Q: Which surface does this minibinder cover on its target, an EVE domain-containing protein from Alkalicoccus?

The target sequence is MAQQSSSYLLNTNFKYNPEAHEAMLREGKAAAFYSPWKEKIERIQEGDRVFLYQSGTGIVAVGIGSGILDTQEYRGDPEEEYFTPLDQFHILKTPLSAPEMRQAAQSQFMFAQTMIALKQAQSDRLWNYIQENRL

The starting binder is ERERREKRRKLKEIMQRMYEAAVKLVKSISNGDDPDYADDYNDYMQRLSEEVPDLDPDEKEKLKEFRVILSNLVESGSGDVDTIERVYEKLLKQ

Here is the predicted structure of the unmutated complex.
Amino acid sequence: MAQQSSSYLLNTNFKYNPEAHEAMLREGKAAAFYSPWKEKIERIQEGDRVFLYQSGTGIVAVGIGSGILDTQEYRGDPEEEYFTPLDQFHILKTPLSAPEMRQAAQSQFMFAQTMIALKQAQSDRLWNYIQENRL
Amino acid sequence: ERERREKRRKLKEIMQRMYEAAVKLVKSISNGDDPDYADDYNDYMQRLSEEVPDLDPDEKEKLKEFRVILSNLVESGSGDVDTIERVYEKLLKQ
């Protein structure tokens, strides 16, 4: 039987770090910076769905975890960016706003964390809606 | 010296801003306010971590300890304003 993958919603930090947000979209990667946030990137495994969320806008891109974890220097501090390339990376034609996310997933979202794990049903509804309507 | 005193002042200022952001978030959650409000909290905390590049290693470590404890309290759902305040005051005394 195929192993069930996980799904994550990752905030790109657009409001306070637009350069990092733009790099994630340009390079097709999930990234985070400084402890305790950067270590959350380690949770993304090969085959996991990743939804990139832009503060104030909604989901702007989706992809699949590559299983590759890497680090790099950030703002002069060694190993303060963790990142993973995303396979099958797509920027949405139209972002999916927070109200639209709640409606499509039939659930609320609590954004107290930079990266949240989605329940399978939330992920399936959200992913399928995006695949059918926003790519 | 004078420069060391200024760095300590900047550290305390940043810790205060982090404390205030965590308290604001916890109050917003407990009040049942719009859950989308929380998406700015982590972005702001990361920005604050970047505003103090010239801190001494000990000061950077203290700031890291503080933001990790705050994030754990907020993310676990076990944090409240009184707990956050006690952590803040304890770390300021160090």
């Amino acid at each position: 039987m195929a192993q069930q993958s996980s799904s994550y919603l990752l905030n790109t930090n657009f409001k306070y770090n637009p350069e990092a947000h733009e790099a994630m979209l340009r390079e097709g990667k999930a990234a985070a910076f400084y402890s305790p946030w950067k270590e959350k990137i380690e949770r993304i495994q090969e085959g996991d769905r990743v939804f990139l969320y832009q503060s104030g806008t909604g989901i702007v891109a989706v992809g699949i975890g590559s299983g590759i974890l890497d680090t790099q220097e950030y703002r002069g501090d060694p190993e303060e960016e963790y990142f993973t390339p995303l396979d099958q990376f797509h920027i949405l034609k139209t972002p999916l706003s927070a109200p639209e996310m709640r409606q499509a997933a039939q659930s609320q979202f609590m954004f107290a964390q930079t990266m949240i794990a989605l329940k399978q049903a939330q992920s399936d509804r959200l992913w399928n809606y995006i695949q059918e309507n926003r790519l | 010296e004078r420069e060391r005193r200024e760095k300590r002042r900047k550290l305390k200022e940043i810790m205060q801003r982090m404390y205030e952001a965590a308290v604001k978030l916890v109050k917003s959650i407990s009040n049942g306010d719009d859950p989308d409000y929380a998406d700015d909290y982590n972005d702001y905390m990361q920005r604050l971590s970047e505003e103090v590049p010239d801190l001494d290693p000990d000061e950077k470590e203290k700031l890291k300890e503080f933001r990790v404890i705050l994030s754990n309290l907020v993310e676990s759902g076990s944090g409240d304003v009184d707990t956050i305040e006690r952590v803040y005051e304890k770390l300021l005394k160090q």

A: Mostly loops, bearing the target's Asn13, Lys15, Tyr16, Tyr34 to Pro36, Tyr74, Arg75 and Phe111 to Thr114, along with Tyr53 on a strand and Trp37 and Lys40 in helical structure. The binder meets them mainly with its second and third helices. All structures and binding effects here are predictions from modelled interfaces, not measurements.

Q: Each mutant changes the baseline, the best binder so far. What does asparagine in place of Asp40, in the second helix, do?

A: It is predicted to weaken binding. Asp40 forms a salt bridge with the target's Lys15, which a neutral amide cannot. That may matter, but the mutant has no reliable modelled placement to inspect.

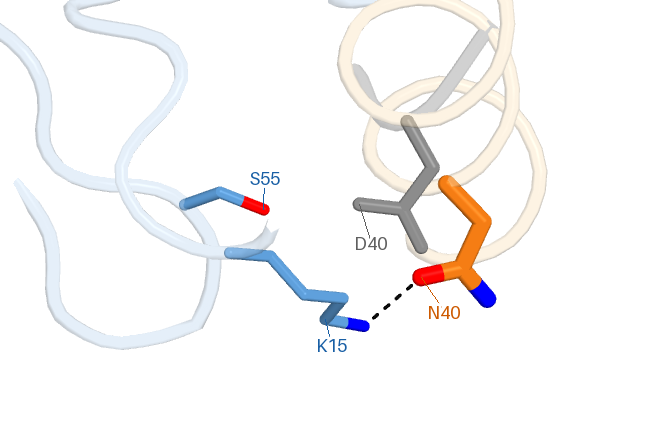
Asparagine in place of Asp40 near Lys15 and Ser55, with the old side chain gray, the new one orange and target residues blue. The close-ups each come from a single predicted structure, whose polar contacts are dashed; some don't hold up in repeat predictions, and the text doesn't count them.

Q: And tyrosine in place of Arg67, in the third helix?

A: The predicted effect is negative. Arg67 hydrogen-bonds to the backbone of the target's Ser35 and lies against Trp37. A rigid ring probably cannot copy that reach, though how this mutant docks is uncertain.

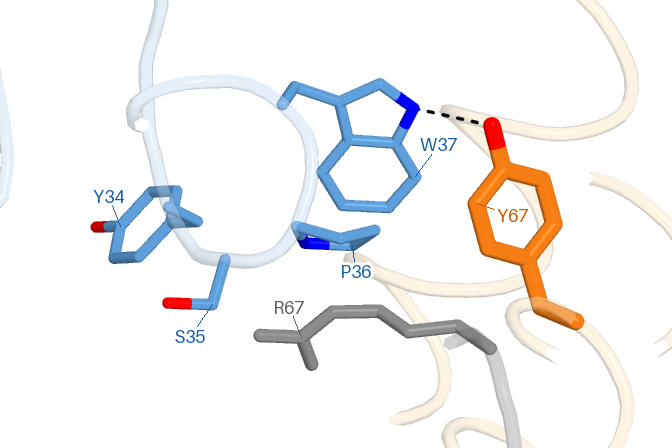
Tyrosine in place of Arg67, with the target's Tyr34, Ser35, Pro36 and Trp37.

Q: What about phenylalanine in place of Ala38, valine in place of Asn42 and tyrosine in place of Lys64?

A: Together they are predicted to be harmful. In the baseline, Ala38 sits against the target's Phe111 and Ala112, Asn42 hydrogen-bonds to Trp37 and the Ala112 backbone, and Lys64 touches Ser35. Crowding or lost hydrogen bonds could be responsible, but no dependable arrangement emerges and no single mutation can be blamed.

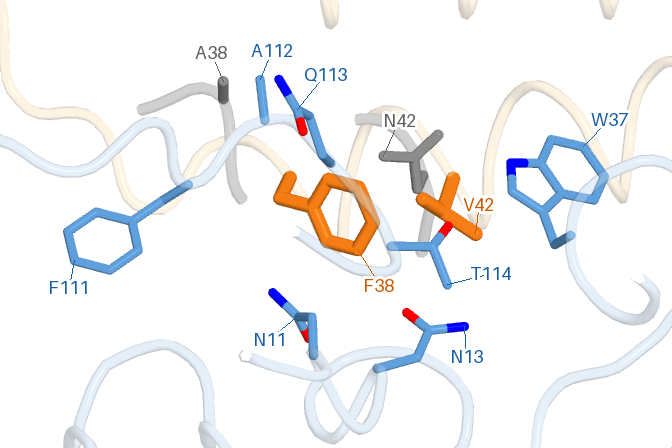
Valine in place of Asn42 and phenylalanine in place of Ala38, near the target's Trp37 and Phe111 to Thr114.

Q: How about leucine in place of Asp43, isoleucine in place of Met45 and aspartate in place of Glu50, all in the second helix?

A: This mutant is predicted to strengthen binding and becomes the baseline. Leu43 keeps the contacts with the target's Asn13 and Tyr16 and adds Asn11, while Ile45 still rests on Trp37. The shorter Asp50 lets go of Tyr34 but retains the Tyr74 hydrogen bond and Arg75 salt bridge. Removing a charge at 43 may help, though the credit belongs to the set.

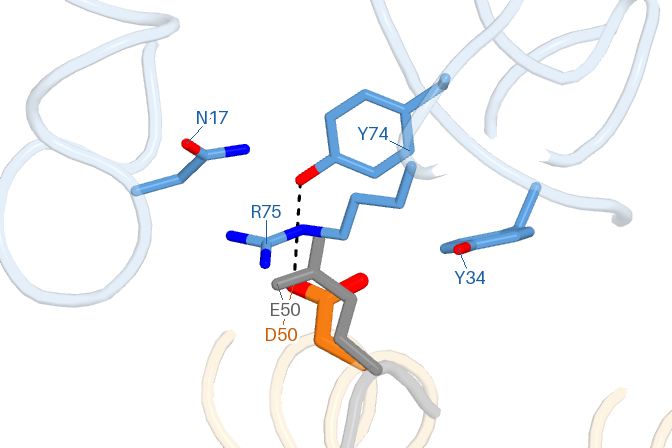
Aspartate in place of Glu50, with the target's Tyr34, Tyr74 and Arg75.

Q: What happens with leucine in place of Asp39, on the same helix?

A: The predicted effect is positive, so it is carried forward. Asp39 hydrogen-bonds to the target's Asn11 and Ser55 and to the Phe111 backbone. Leucine gives up those bonds and packs along Phe111 to Thr114. Covering this partly aromatic patch with hydrocarbon is probably more favorable than stripping water from a charge there.

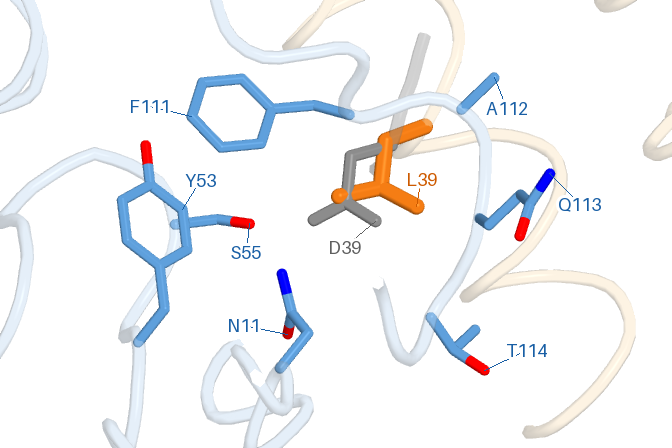
Leucine in place of Asp39, with the target's Asn11, Ser55 and Phe111 to Thr114.

Q: And alanine in place of Leu43?

A: It is predicted to be helpful and joins the baseline. Leucine touches the target's Asn11, Asn13 and Tyr16, and alanine only Asn13. Nearby, however, the binder's Gln46 regains a hydrogen bond to Asn13, Asp40 forms one to Ser55, and Leu39 shifts toward Tyr53. A small side chain seems to let its neighbors settle.

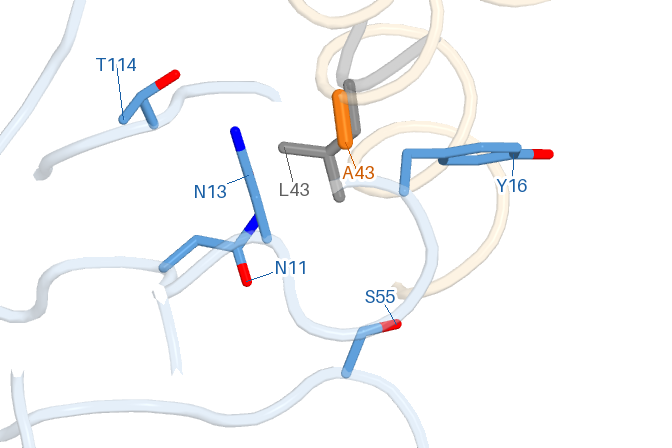
Alanine in place of Leu43, with the target's Asn11, Asn13 and Tyr16.

Q: What does methionine in place of Val68 do in the third helix?

A: It is predicted to be harmless but no improvement, so valine stays. Valine touches the target's Pro36, and methionine also reaches Ser35, while the binder's Asp40 loses its salt bridge. Either nonpolar side chain appears to suit this spot.

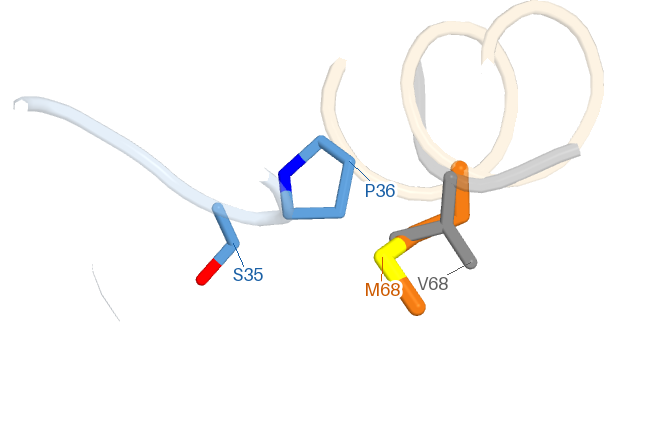
Methionine in place of Val68, with the target's Ser35 and Pro36.

Q: What about tyrosine in place of Asp36, phenylalanine in place of Tyr44 and methionine in place of Ser49?

A: The predicted effect is strongly negative. Asp36 hydrogen-bonds to the target's Tyr53 and Gly56 backbone, whereas tyrosine only packs, against Tyr53, Ala98 and Phe111. Phe44 and Met49 keep their respective target partners, Tyr16 and Tyr34, and the binder's Asn42 loses its bond to the Ala112 backbone. The missing hydrogen bonds are a plausible cause, but these second-helix mutations are not separated.

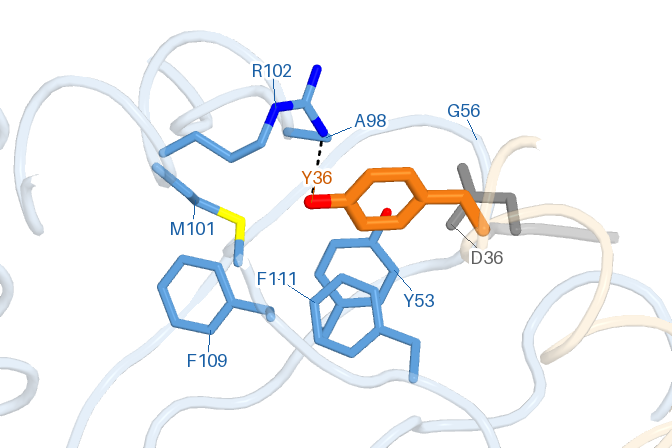
Tyrosine in place of Asp36, with the target's Tyr53, Gly56, Ala98 and Phe111.

Q: And tryptophan in place of Arg47, also in the second helix?

A: Binding is predicted to weaken greatly. Arginine lies against the target's Tyr16 and hydrogen-bonds to its backbone; tryptophan keeps only the packing. Although the mutation removes a positive charge near the target's Arg75, the lost bond or the bulky ring apparently costs more.

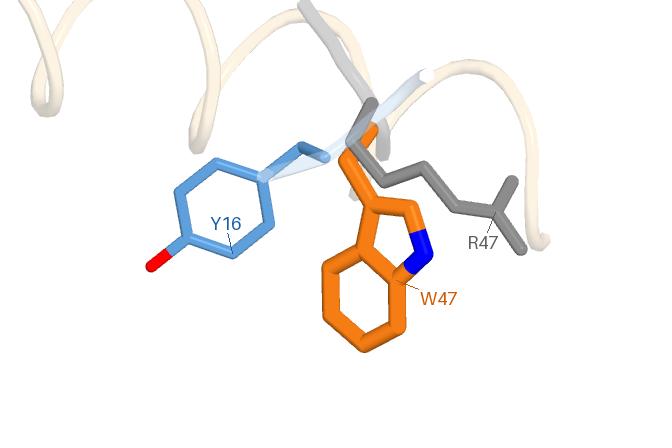
Tryptophan in place of Arg47, beside the target's Tyr16.

Q: How does methionine in place of Arg67 fare?

A: It is predicted to be harmful. Methionine still touches the target's Trp37 but cannot donate a hydrogen bond to the Ser35 backbone, and the binder's Lys64 leaves Ser35 too. Taken with the tyrosine mutant, this suggests that arginine's long reach and polar tip both count.

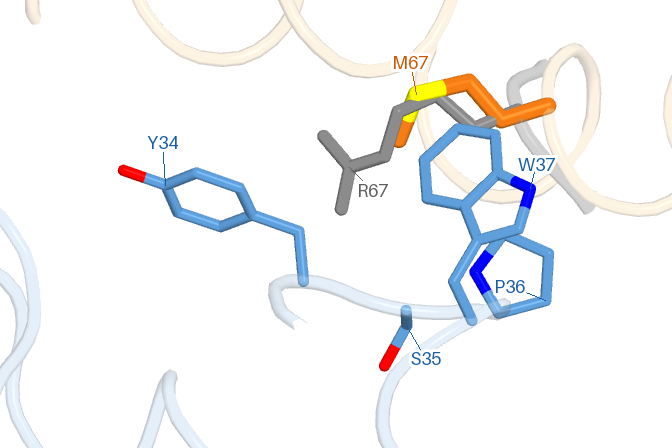
Methionine in place of Arg67, with the target's Ser35, Pro36 and Trp37.

Q: What about lysine in place of Leu39?

A: The predicted effect is large and negative. Leucine nestles among the target's Asn11, Tyr53 and Phe111, while the lysine mutant cannot be positioned with confidence. Since leucine also outperforms aspartate, this site probably disfavors either charge.

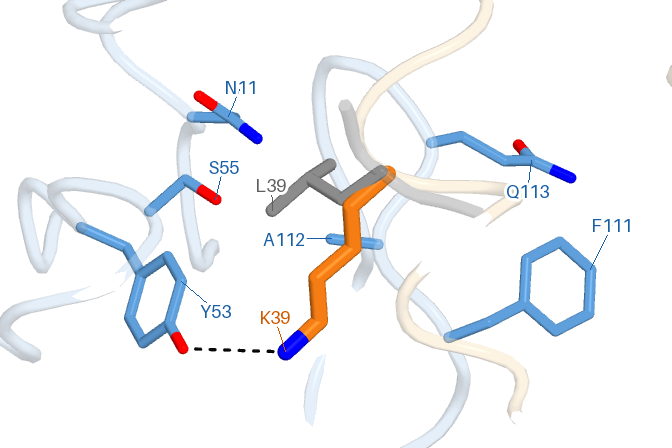
Lysine in place of Leu39, with the target's Asn11, Tyr53 and Phe111.

Q: And leucine in place of Gln46, midway along the second helix?

A: That is predicted to be very harmful. Glutamine hydrogen-bonds to the target's Asn13 and Thr114 while touching Trp37. Leucine packs against Tyr16, Tyr34 and Trp37 but makes neither bond, and the binder's Asn42 loses its hold on the Ala112 backbone. The added aromatic contact seems a poor substitute.

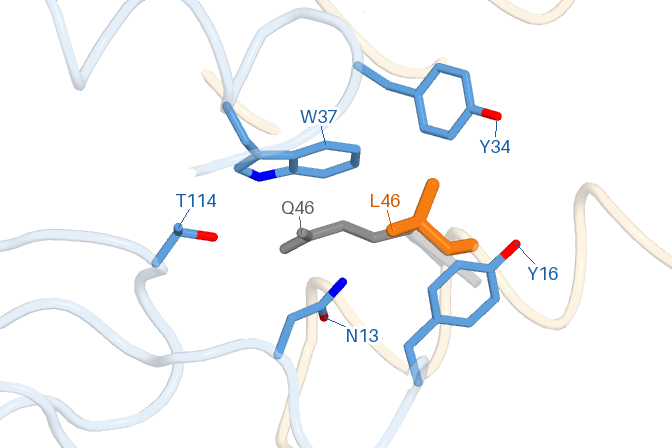
Leucine in place of Gln46, with the target's Asn13, Tyr16, Tyr34, Trp37 and Thr114.

Q: What does leucine in place of Ile84 do in the fourth helix?

A: It is predicted to strengthen binding, giving a new baseline. Neither side chain makes lasting contact with the target, and the binder's Asp40 even loses its salt bridge to the target's Lys15. The contacts do not explain this gain.

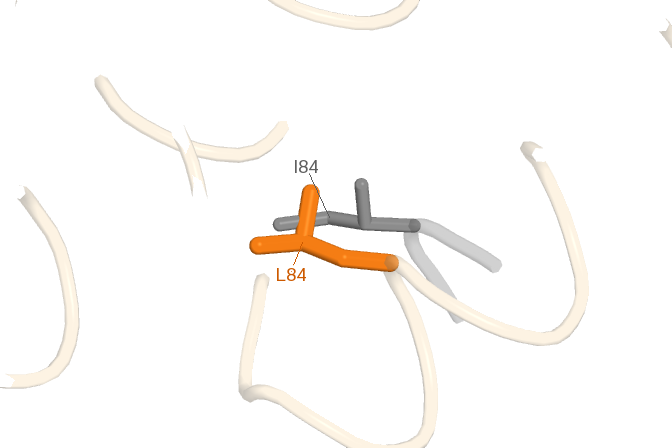
Leucine in place of Ile84, with no target residue close enough to draw.

Q: How about glutamine in place of Pro35, at the start of the second helix?

A: A strongly negative effect is predicted. Proline rests on the target's Phe111; glutamine instead touches Met110 and hydrogen-bonds to the Phe111 backbone. The binder's Glu75 also loses a backbone hydrogen bond with the target's Gln113. Proline's rigid ring may both cover the aromatic side chain and steady the helix start.

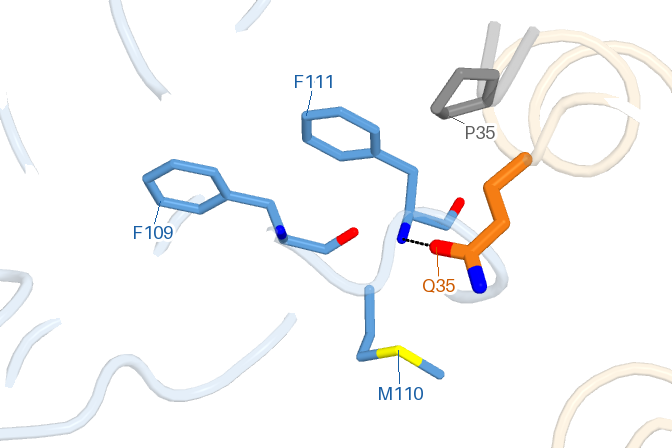
Glutamine in place of Pro35, with the target's Phe109, Met110 and Phe111.

Q: And glutamine in place of Pro35 together with aspartate in place of Tyr44 and glutamate in place of Val68?

A: This mutant is predicted to weaken binding sharply. Gln35 now hydrogen-bonds to the target's Tyr53, again without proline's packing on Phe111. Asp44 stays against the target's Tyr16, while Glu68 keeps Pro36 but loses Ser35. The mutation at 35 is very unfavorable alone, so the effects of the added acids remain unclear.

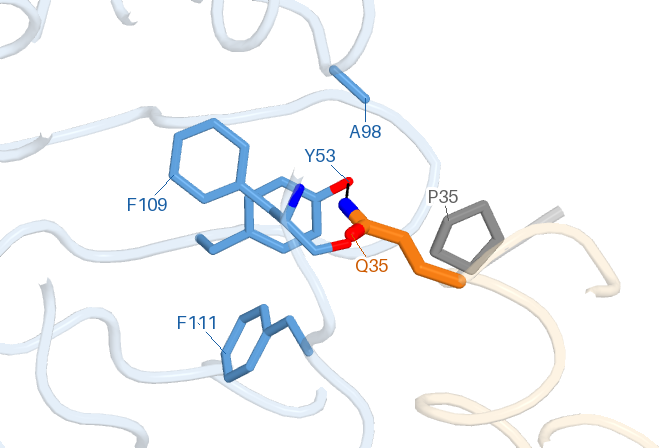
Glutamine in place of Pro35, with the target's Tyr53, Ala98 and Phe111.

Q: What happens with methionine in place of Gln46?

A: It is predicted to do considerable harm. Methionine keeps the contact with the target's Trp37 but drops the hydrogen bonds to Asn13 and Thr114. As with leucine, the binder's Asn42 trades its Ala112 backbone bond for one to Thr114. That flexible and branched replacements both suffer points to the amide as the important feature.

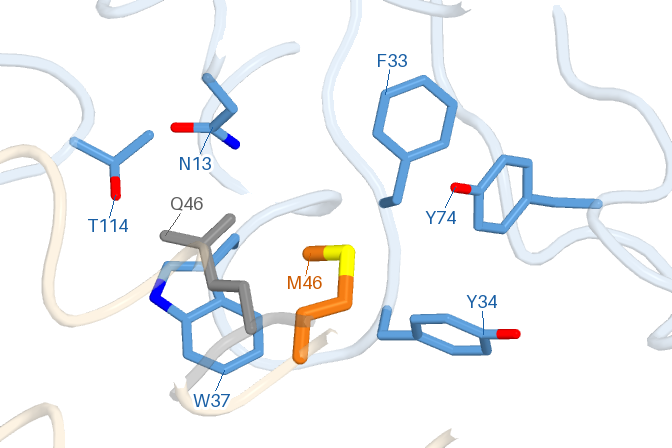
Methionine in place of Gln46, with the target's Asn13, Trp37 and Thr114.

Q: What if methionine in place of Gln46 comes with lysine in place of Arg47 and glutamate in place of Val68?

A: The predicted effect is heavily negative. Met46 touches the target's Trp37 and Thr114 without glutamine's hydrogen bonds. Lys47 stays on Tyr16 but brings its charge near the target's Arg75, and Glu68 loses Ser35. Losing the amide could account for the result, so the other mutations cannot be judged individually.

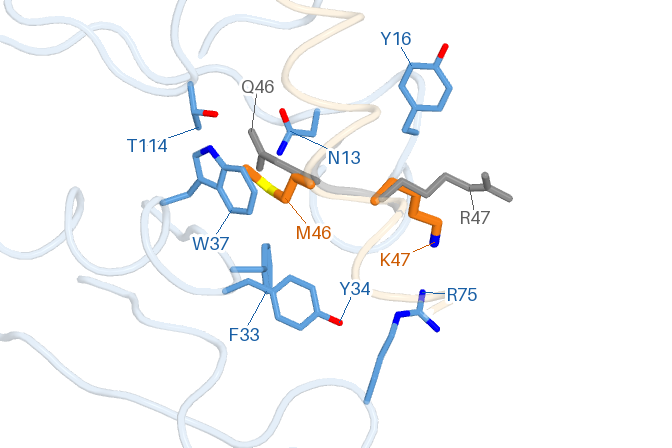
Methionine in place of Gln46 and lysine in place of Arg47, with the target's Asn13, Tyr16, Trp37 and Arg75.

Q: And serine in place of Asp56, in a binder loop?

A: It is predicted to be harmful. Neither residue has a stable target contact, so the interface offers no explanation.

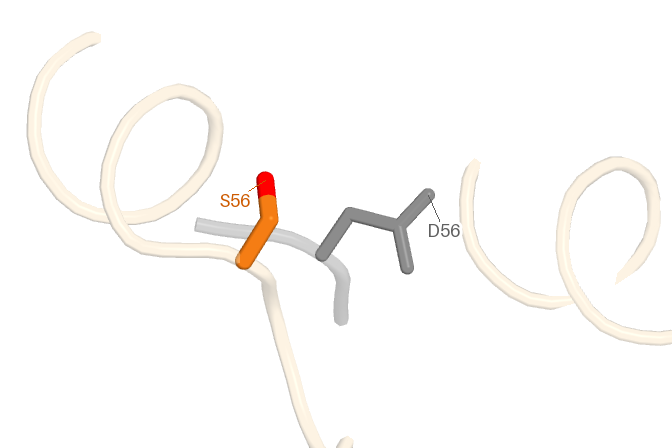
Serine in place of Asp56, with no target residue near enough to show.

Q: Which design comes out best?

A: The one carrying Leu39, Ala43, Ile45, Asp50 and Leu84. It is predicted to bind far better than the starting binder, with a confidently modelled interface.

Its sequence is ERERREKRRKLKEIMQRMYEAAVKLVKSISNGDDPDYALDYNAYIQRLSDEVPDLDPDEKEKLKEFRVILSNLVESGSGDVDTLERVYEKLLKQ

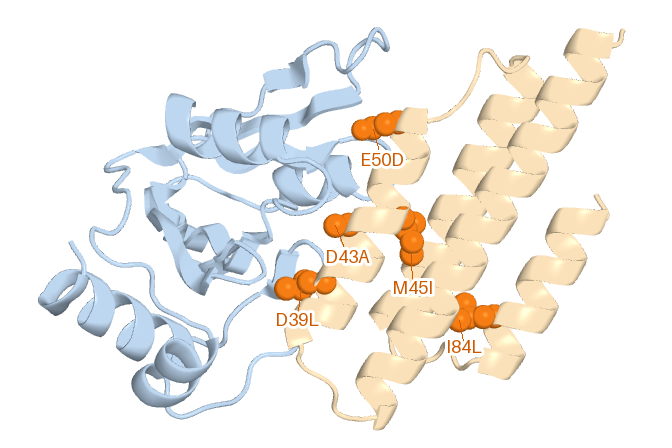
The whole final complex, with the target pale blue, the binder pale orange and side chains that differ from the start as orange spheres.

Q: What does this target want from a binder?

A: The predictions favor a second helix that combines compact nonpolar side chains with well-placed hydrogen bonds. They prefer proline at 35 against the target's Phe111, leucine at 39 beside Tyr53 and Phe111, and little bulk at 43. They favor glutamine at 46 bridging the target's Asn13 and Thr114, arginine at 47 along Tyr16, and, in the third helix, arginine at 67 reaching the Ser35 backbone. Position 68 accepts valine or methionine.

Aspartate at 40 is preferred to asparagine, though its salt bridge comes and goes. The best design also uses Asp36 against the target's Tyr53, Asn42 at the Ala112 backbone, Ile45 on Trp37 and Asp50 at Tyr74 and Arg75, but no single mutation tests these.

The predictions argue against charge at 39, nonpolar replacements at 46, and trading either arginine's polar tip for packing alone.